# Designing an antibody Fv against a DprA winged helix domain

The target is a DprA winged helix domain-containing protein from Planctomycetia.

Target sequence: MSASLWSTNYWPVEVVAEPHDHQPASLQEQVLAFLADGEVLTRVRLRDLLGVKNERLGQALESLEQAGRLRHTPAGWQRVD

Starting Fv, numbered sequentially along each chain: VH: EVQLVESGGGLVQPGGSLRLSCAASGFTSSIYAMSWVRQAPGKGLEWVATIRLRDDSTYYLDSVKGRFTISRDSSKNTLYLQMNSLRAEDTAVYYCAPLSEYGELYWGQGTLVTVSS VL: DIQMTQSPSSLSASVGDRVTITCKASQNVIIRLAWYQQKPGKAPKTLIYLATKLHTGVPSRFSGSGSGTDFTLTISSLQPEDFATYFCLQSDSYPYTFGQGTKVEIK

The predicted pose of the binder on its target:
């Protein structure tokens, strides 16, 4: 048995049960976390890892690019640094 | 199920060499790198080296650079750590530790390396 | 290099107590922070990854919180099997670094 792929349903989505008791990571933080260690990922791969819609991911990527945190290359998205 | 079996540990004198092996199976898509992590007796955990599966780039703890070489043989699903010029401070249990895309380490059961005169 | 500082280094608590362990990174690691449990003579086991996500099979009494530099592992109701040493790990940048560990002893 392999390690489960990120999409395999072995961990539940966190549900915010009460105001201010849970502070889930922002989409921008999650994008940056998947691009650690010089990783390069396509938008499609990031979408699949994050489980979000294209428009929402596109907005996060654009914001991070405008902030100088990401760059887009032919191979995909990567952190600046 | 991910299975990790380390081997190659033993007793060696300072200045000696050992090669550790890790037979890994059950991985297909979520593992992005293979790592070695060590733990000296009664001490905490210390990352030693990583090899990225995408391009075989390697990264090392400063104190082992030039002495240790991480490598893999994809045809045999085996990770290696060649350890040369061993020192007493290298004495530890060495864990084979694959790294997921989520930054999560998996853990073998470890193999003991003792460097002593 | 990113230094990870855990607090406390050790603690003693009774079954049923709420236990918190903190991990502070010297630089922003975003959410690339994991928590591991290690029992004597055993390999570590994953509890939490990506700062807050429970690894499969981990009891719900364990939770993680934080982002950036300040992270917390919480055990809401300590059980006898929770006697162990707990480590945080940052995997945002090389070299990957662990906290020094927190030993939890059951009274």
């Amino acid at each position: 048995m392999s390690a489960s792929l990120w999409s395999t349903n072995y961990w539940p989505v966190e549900v915010v049960a009460e105001p201010h008791d849970h502070q889930p990571a922002s989409l921008q933080e999650q994008v940056l976390a998947f691009l650690a260690d010089g990783e390069v990922l396509t938008r499609v791969r990031l979408r699949d890892l994050l489980g979000v819609k294209n428009e929402r991911l596109g907005q996060a990527l654009e914001s991070l690019e405008q902030a100088g945190r990401l760059r887009h290359t032919p191979a995909g998205w990567q952190r600046v640094d | 199920e991910v299975q990790l079996v380390e081997s190659g540990g033993g007793l060696v004198q300072p200045g000696g060499s050992l090669r550790l092996s890790c037979a890994a199976s059950g991985f297909t898509s979520s593992i992005y790198a293979m790592s070695w992590v060590r733990q000296a007796p009664g001490k905490g955990l210390e990352w030693v080296a990583t090899i990225r599966l995408r391009d075989d780039s390697t990264y090392y703890l400063d104190s082992v650079k030039g002495r240790f070489t991480i490598s893999r043989d994809s045809s045999k699903n085996t990770l290696y750590l060649q350890m040369n010029s061993l020192r007493a401070e290298d004495t530890a249990v060495y864990y084979c530790a694959p790294l997921s895309e989520y930054g999560e380490l998996y853990w073998g059961q470890g193999t003991l390396v003792t460097v002593s005169s | 290099d990113i230094q990870m500082t855990q607090s406390p280094s050790s603690l003693s608590a009774s079954v049923g107590d709420r236990v918190t362990i903190t991990c502070k990174a010297s630089q922003n690691v975003i959410i690339r922070l994991a928590w591991y449990q290690q029992k004597p003579g055993k390999a570590p086991k994953t509890l939490i990854y990506l700062a807050t996500k429970l690894h499969t099979g981990v009891p719900s009494r364990f939770s993680g919180s934080g982002s950036g530099t300040d992270f917390t592992l919480t055990i809401s109701s300590l059980q006898p099997e929770d006697f162990a040493t707990y480590f945080c790990l940052q995997s945002d940048s090389y070299p990957y670094t662990f906290g020094q560990g927190t030993k939890v002893e059951i009274k």

All structures and binding outcomes here are computer predictions, not measurements.

## CDR-L2 and CDR-L3 at target Gln30 and Asp37

The first mutant changes light-chain Lys53 to Arg and light-chain Tyr96 to Phe. Predicted binding is stronger than for the starting design. In CDR-L2, Lys53 has no lasting contact, whereas the longer Arg hydrogen-bonds to Gln30 on a target helix. In CDR-L3, Phe96 still packs against Asp37 in a target loop but lacks the hydroxyl that bonded to it. As the pose shifts, light-chain Tyr94 gains a hydrogen bond to that aspartate, and heavy-chain Glu101 loses its salt bridge to target Arg45. This mutant cannot separate the two mutations, and both enter the baseline.

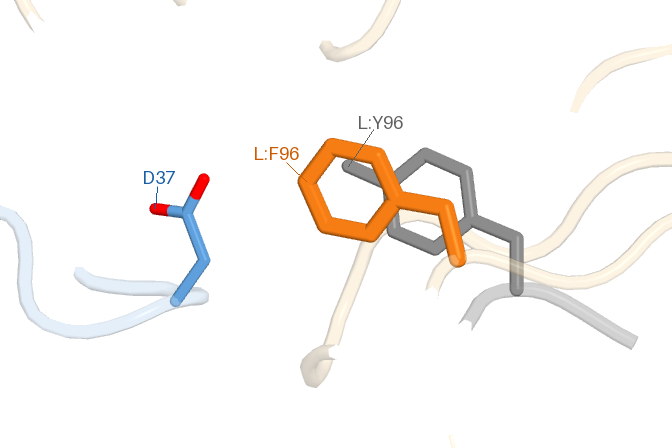
Light-chain Tyr96 to Phe beside target Asp37, with the old side chain gray, the new one orange and the target blue. Each close-up shows one of several predicted models, with close polar atoms joined by dashes; some don't hold up in repeat predictions, and the text doesn't count them.

Light-chain Ser93 to Tyr together with light-chain Tyr94 to Arg is computed to be favorable. Neither Ser nor Tyr holds a contact at position 93. At position 94, Arg keeps the packing against target Asp37 and replaces the tyrosine's hydrogen bond with a salt bridge. Pairing a positive charge with this carboxylate is a plausible source of the gain, though Tyr93 may contribute. Both mutations join the baseline.

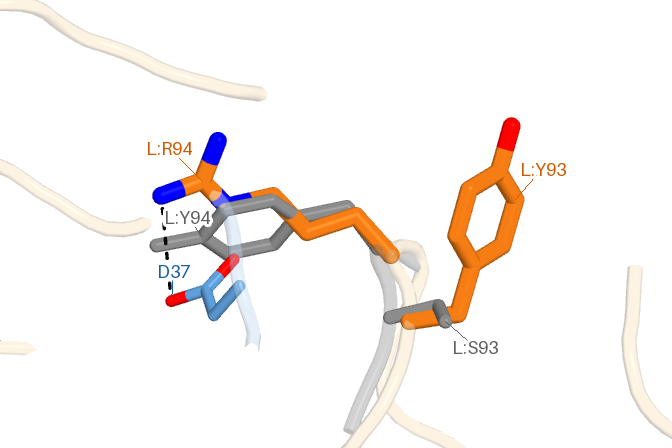
Light-chain Ser93 to Tyr and Tyr94 to Arg near target Asp37, with the old binder laid onto the new pose.

Heavy-chain Leu99 to Ala, combined with light-chain Arg53 back to Lys, is predicted to bind more weakly. Leu99, in CDR-H3, only grazes target Asp37, and Ala loses that touch. Arg53 packs on target Pro19 and bonds to target Gln30 in the baseline, and Lys does neither. Heavy-chain Tyr32 also loses its hydrogen bond to target Asp37, although the salt bridge to target Arg45 returns. The result fits a useful role for Arg53 without isolating it, and the baseline stands.

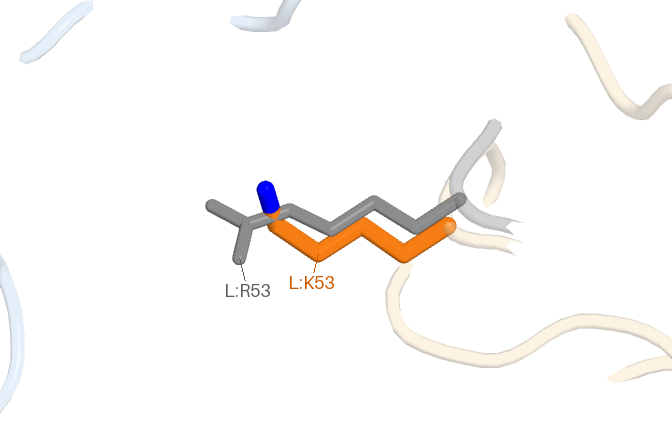
Light-chain Arg53 to Lys, with the old binder laid onto the new pose and no target residue near enough to draw.

## The CDR loops around target Arg79 and Asp37

With heavy-chain Ser29 to Ala and light-chain Asp92 to Trp, predicted binding is weaker. Ser29, in CDR-H1, just brushes target Pro12, while Ala29 makes a backbone hydrogen bond to target Arg45. Asp92, in CDR-L3, forms a salt bridge with Arg79 on a target strand. Trp keeps a backbone bond to target Asp37, adds one to target Arg79 and packs on target Leu32, Ala36 and Arg79, but it cannot pair charges. Heavy-chain Arg52 also loses a salt bridge to target Asp37. The added packing may not repay the lost charge pairs, and neither mutation is kept.

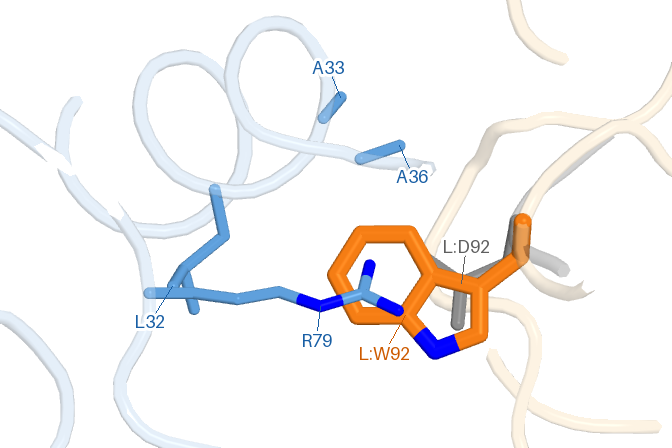
Light-chain Asp92 to Trp among target Leu32, Ala33, Ala36 and Arg79.

Light-chain Thr52 to Ser is predicted to be neutral. This CDR-L2 threonine hydrogen-bonds to target Asp21, whereas Ser only skims target His22. The bond apparently adds little, and Thr stays.

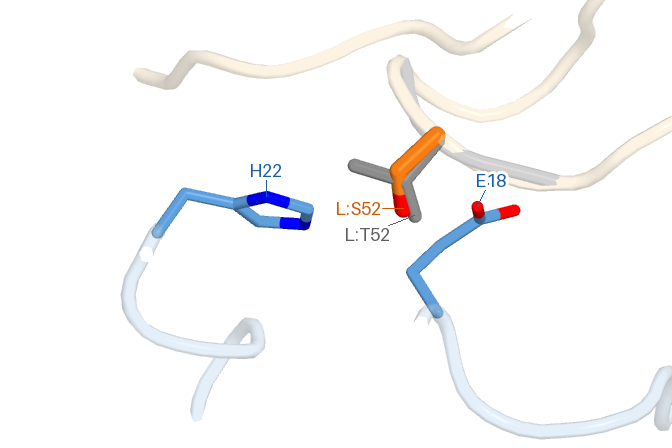
Light-chain Thr52 to Ser near target Glu18 and His22, with the old binder laid onto the new pose.

Changing light-chain Phe96 back to Tyr gives a mutant that is expected to be a stronger binder. The ring still packs on target Asp37, and the restored hydroxyl donates a hydrogen bond to it. With a shift in pose, light-chain Tyr93 packs on the same aspartate, light-chain Arg94 adds a backbone bond to it, and heavy-chain Glu101 regains target Arg45. Heavy-chain Tyr32 gives up its bond to target Asp37.

Because this mutation comes alone, it shows that the predictions prefer Tyr to Phe in this setting. It also suggests that the first mutant owed its gain to light-chain Arg53. Tyr96 enters the baseline.

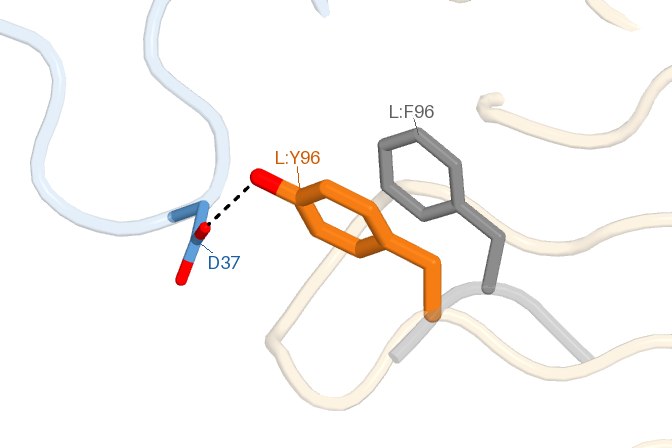
Light-chain Phe96 to Tyr beside target Asp37.

Light-chain Thr52 to Asn with light-chain Tyr96 to Arg is computed to be strongly unfavorable. Thr52 has no persistent contact in this baseline, and Asn barely reaches target Gln23 and Pro24. Arg96 forms a salt bridge with target Asp37, but the packing of the ring disappears, as does that of light-chain Tyr93. Light-chain Arg94 and heavy-chain Arg52 already pair with this aspartate, so another arginine may crowd positive charge into a place that suits a ring. Asn52 could share the blame, and both mutations are dropped.

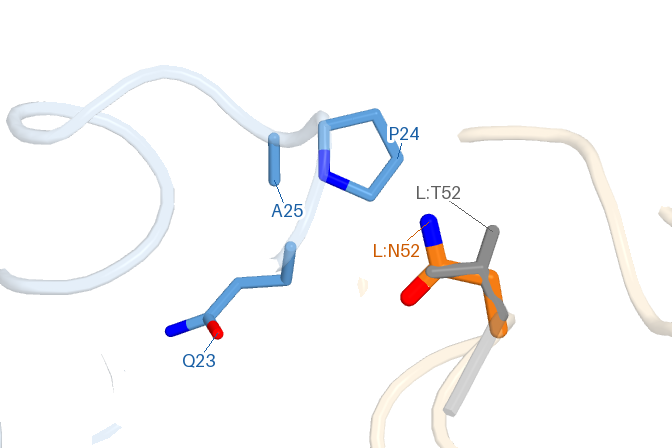
Light-chain Thr52 to Asn near target Gln23, Pro24 and Ala25, with the old binder laid onto the new pose.

## The light chain along the target helix at Glu29 to Ala33

The mutant carrying light-chain Ile30 to Gln and light-chain Arg94 to Ser is predicted to bind more weakly. Ile30, in CDR-L1, lies against target Glu29 and Leu32, and the more polar Gln keeps only Leu32. Ser94 hydrogen-bonds to target Asp37 but has neither the salt bridge nor the packing of Arg. Light-chain Tyr93 also slips off that aspartate. Either mutation could explain the loss, and the baseline is unchanged.

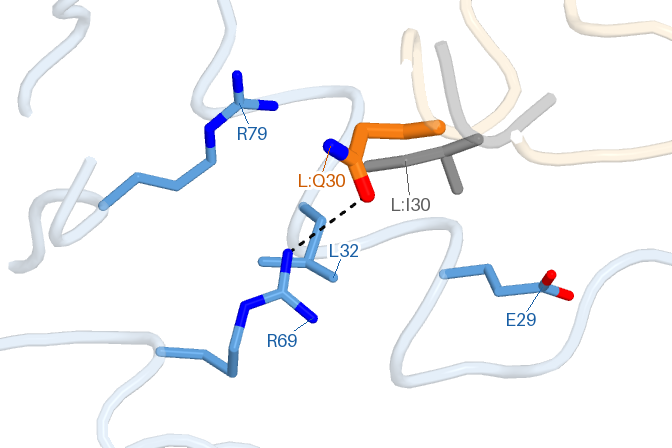
Light-chain Ile30 to Gln among target Glu29, Leu32, Arg69 and Arg79.

Light-chain Ile31 to Phe is predicted to be severely deleterious. This CDR-L1 isoleucine nestles against target Ala25, Gln30 and Ala33. With Phe, the complex cannot be placed with confidence, so there are no reliable new contacts to compare. A likely reading is that the rigid ring is too large for a spot so close to the helix. Ile31 is retained.

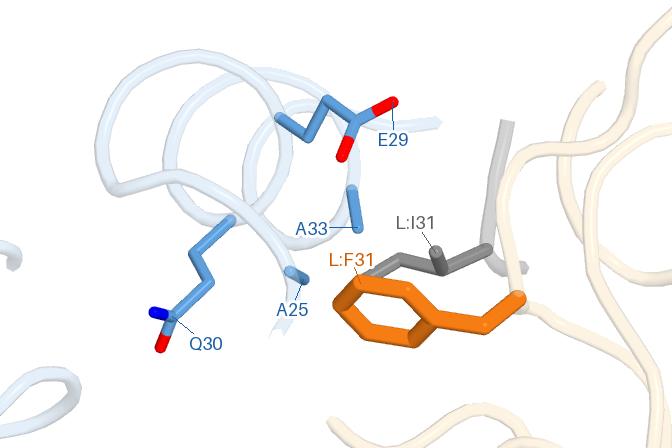
Light-chain Ile31 to Phe with target Ala25, Glu29, Gln30 and Ala33.

For light-chain Arg53 to Asn plus light-chain Asp92 to Tyr, predicted binding is much weaker. The shorter Asn loses the hydrogen bond to target Gln30. Tyr92 behaves much as Trp did: it packs on target Ala36 and Arg79 and makes backbone bonds, but gives up the salt bridge to target Arg79. Each mutation echoes an earlier unfavorable mutant, which supports Arg53 and Asp92 without dividing the cost between them. Both residues stay in the baseline.

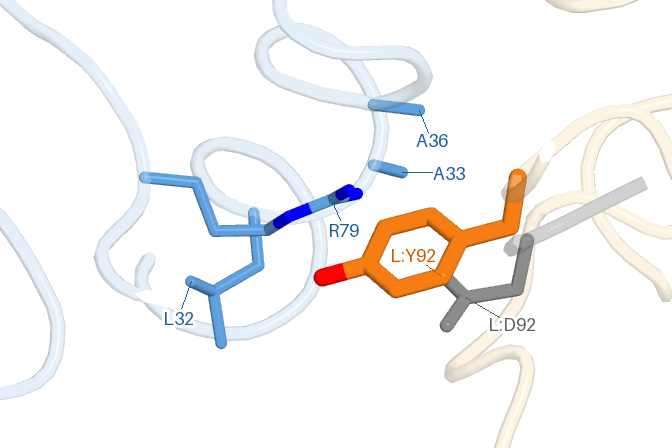
Light-chain Asp92 to Tyr among target Leu32, Ala33, Ala36 and Arg79.

## Heavy-chain CDRs and the region around CDR-L2

Heavy-chain Ser29 to Ala with heavy-chain Tyr106 to Trp leaves predicted binding about the same. In this baseline the backbone of Ser29 bonds to target Arg45, which Ala only brushes. Neither ring at CDR-H3 position 106 engages the target steadily. The baseline stands, and the tolerance of Ala29 here points to light-chain Trp92 as the likelier cause of the earlier loss.

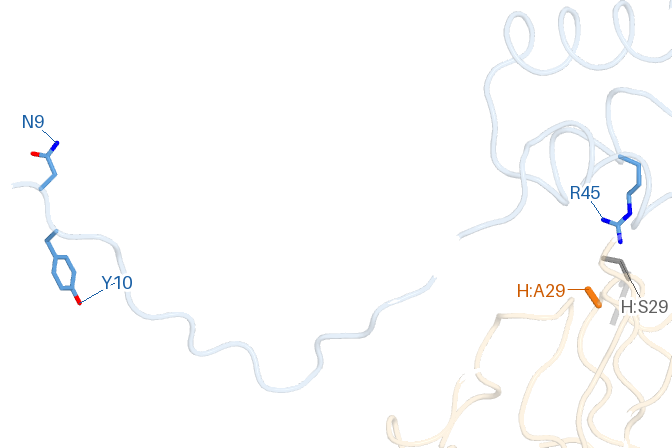
Heavy-chain Ser29 to Ala near target Asn9, Tyr10 and Arg45.

Light-chain Thr56 to Leu is computed to make little difference. Neither side chain at this CDR-L2 position has a stable target contact, so the extra hydrophobic surface presumably has nothing to bury against. It is not adopted.

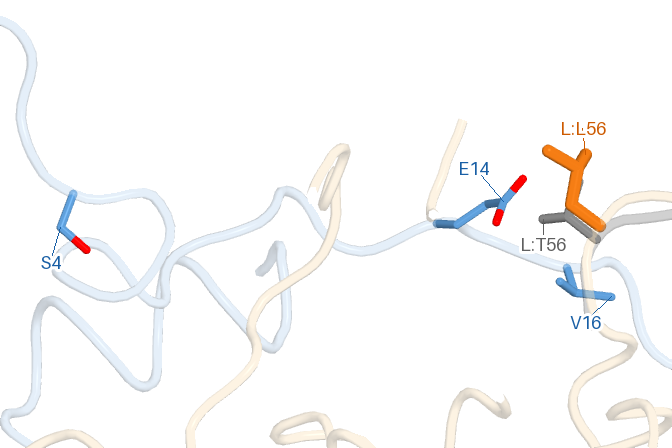
Light-chain Thr56 to Leu with target Ser4, Glu14 and Val16.

Together, heavy-chain Ser29 to Asn and heavy-chain Ile31 to Phe are predicted to be neutral. Asn29 loses the backbone bond to target Arg45, and neither Ile nor Phe at position 31 finds a regular partner. This stretch of CDR-H1 seems to contribute little, and the baseline is kept.

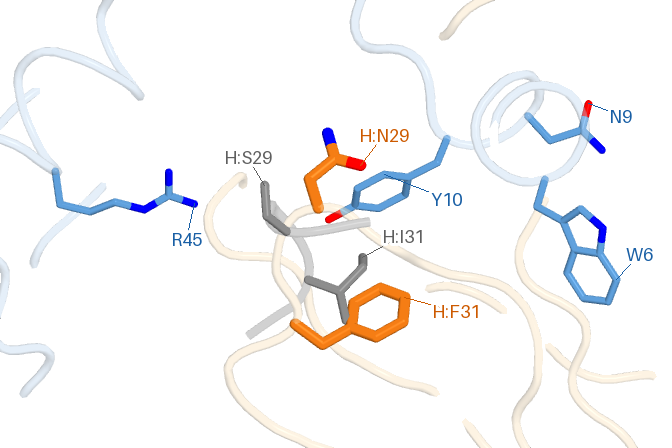
Heavy-chain Ser29 to Asn and Ile31 to Phe with target Trp6, Asn9, Tyr10 and Arg45.

Light-chain Tyr49 to Glu with light-chain Tyr96 to Arg is expected to be a far weaker binder. Framework position 49 has no sustained target contact with either residue. Arg96 again trades the packing and hydrogen bond of Tyr for a salt bridge to target Asp37, and the Fv now adopts a different pose. Both mutants containing Arg96 fare very poorly, making it the leading suspect, although Glu49 might disturb the neighboring loops. Neither mutation is carried forward.

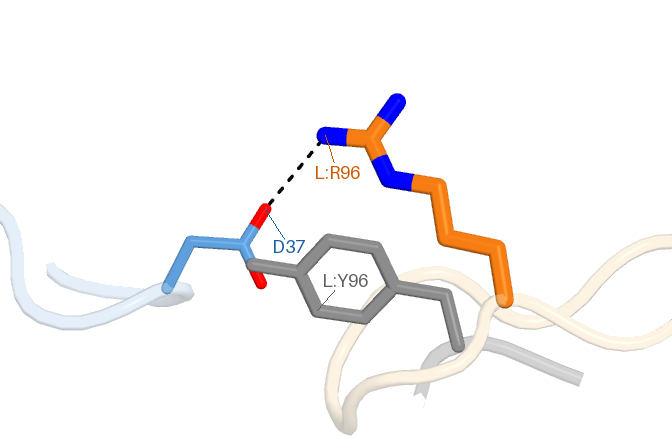
Light-chain Tyr96 to Arg beside target Asp37.

With light-chain Leu54 to Pro, predicted binding is essentially unchanged. Leu54, in CDR-L2, has no firm contact, and Pro only grazes target His20. Light-chain Arg32 regains packing on target Ala33 without evident benefit, so the baseline stays.

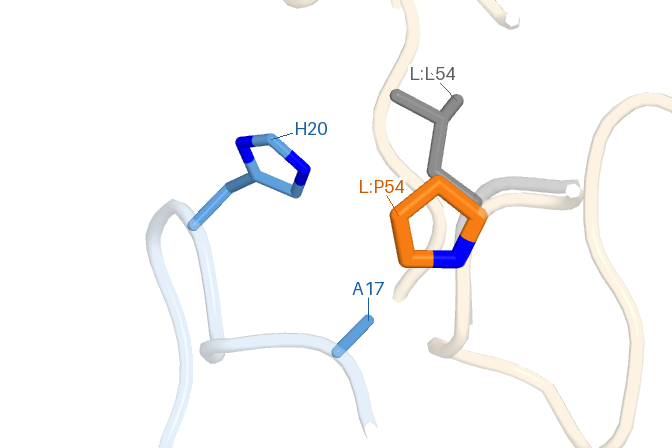
Light-chain Leu54 to Pro near target Ala17 and His20.

## The whole interface

The best design is the baseline set by restoring light-chain Tyr96. It differs from the start by light-chain Lys53 to Arg, Ser93 to Tyr and Tyr94 to Arg. It is predicted to bind much more tightly than the starting Fv, and its modelled interface is moderately confident.

Final sequence: VH: EVQLVESGGGLVQPGGSLRLSCAASGFTSSIYAMSWVRQAPGKGLEWVATIRLRDDSTYYLDSVKGRFTISRDSSKNTLYLQMNSLRAEDTAVYYCAPLSEYGELYWGQGTLVTVSS VL: DIQMTQSPSSLSASVGDRVTITCKASQNVIIRLAWYQQKPGKAPKTLIYLATRLHTGVPSRFSGSGSGTDFTLTISSLQPEDFATYFCLQSDYRPYTFGQGTKVEIK

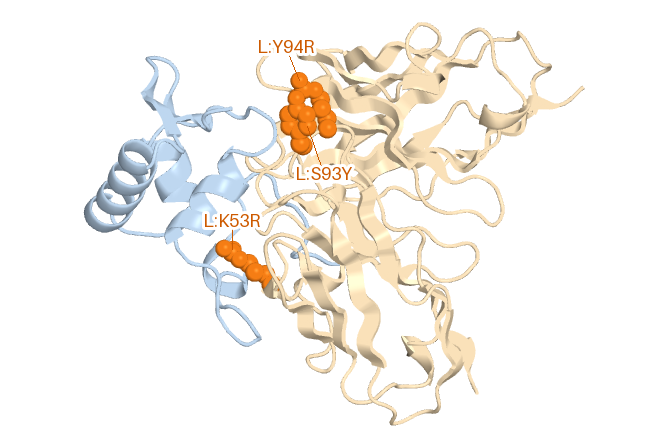
The whole final complex, with the target pale blue, the binder pale orange and side chains that differ from the start as orange spheres.

## What the target asks of a binder

The predictions favor a binder centered on the acidic target loop containing Asp37 and Glu39. Light-chain Arg94 and heavy-chain Arg52 and Arg54 supply positive charge, while light-chain Tyr93 and Tyr96 pack against target Asp37. At light-chain position 96, the preference is for a ring that also carries a hydroxyl.

Along the preceding target helix, the predictions favor aliphatic side chains at light-chain positions 30 and 31, and a long hydrogen-bond donor, Arg, at light-chain position 53 to reach target Gln30. Acidic residues face the target's arginines: light-chain Asp92 meets Arg79, and heavy-chain Glu101 meets Arg45. Heavy-chain Tyr102 covers target Phe34 and Leu49, though it, like heavy-chain Arg52, Arg54 and Glu101, is never varied.

The clearest thing to avoid is Phe at light-chain position 31. Paired mutations also argue against Arg at light-chain position 96, an aromatic in place of light-chain Asp92, and shortening light-chain Arg53 or Arg94. The changes tried at heavy-chain positions 29, 31 and 106 and light-chain positions 52, 54 and 56 offer no predicted gain.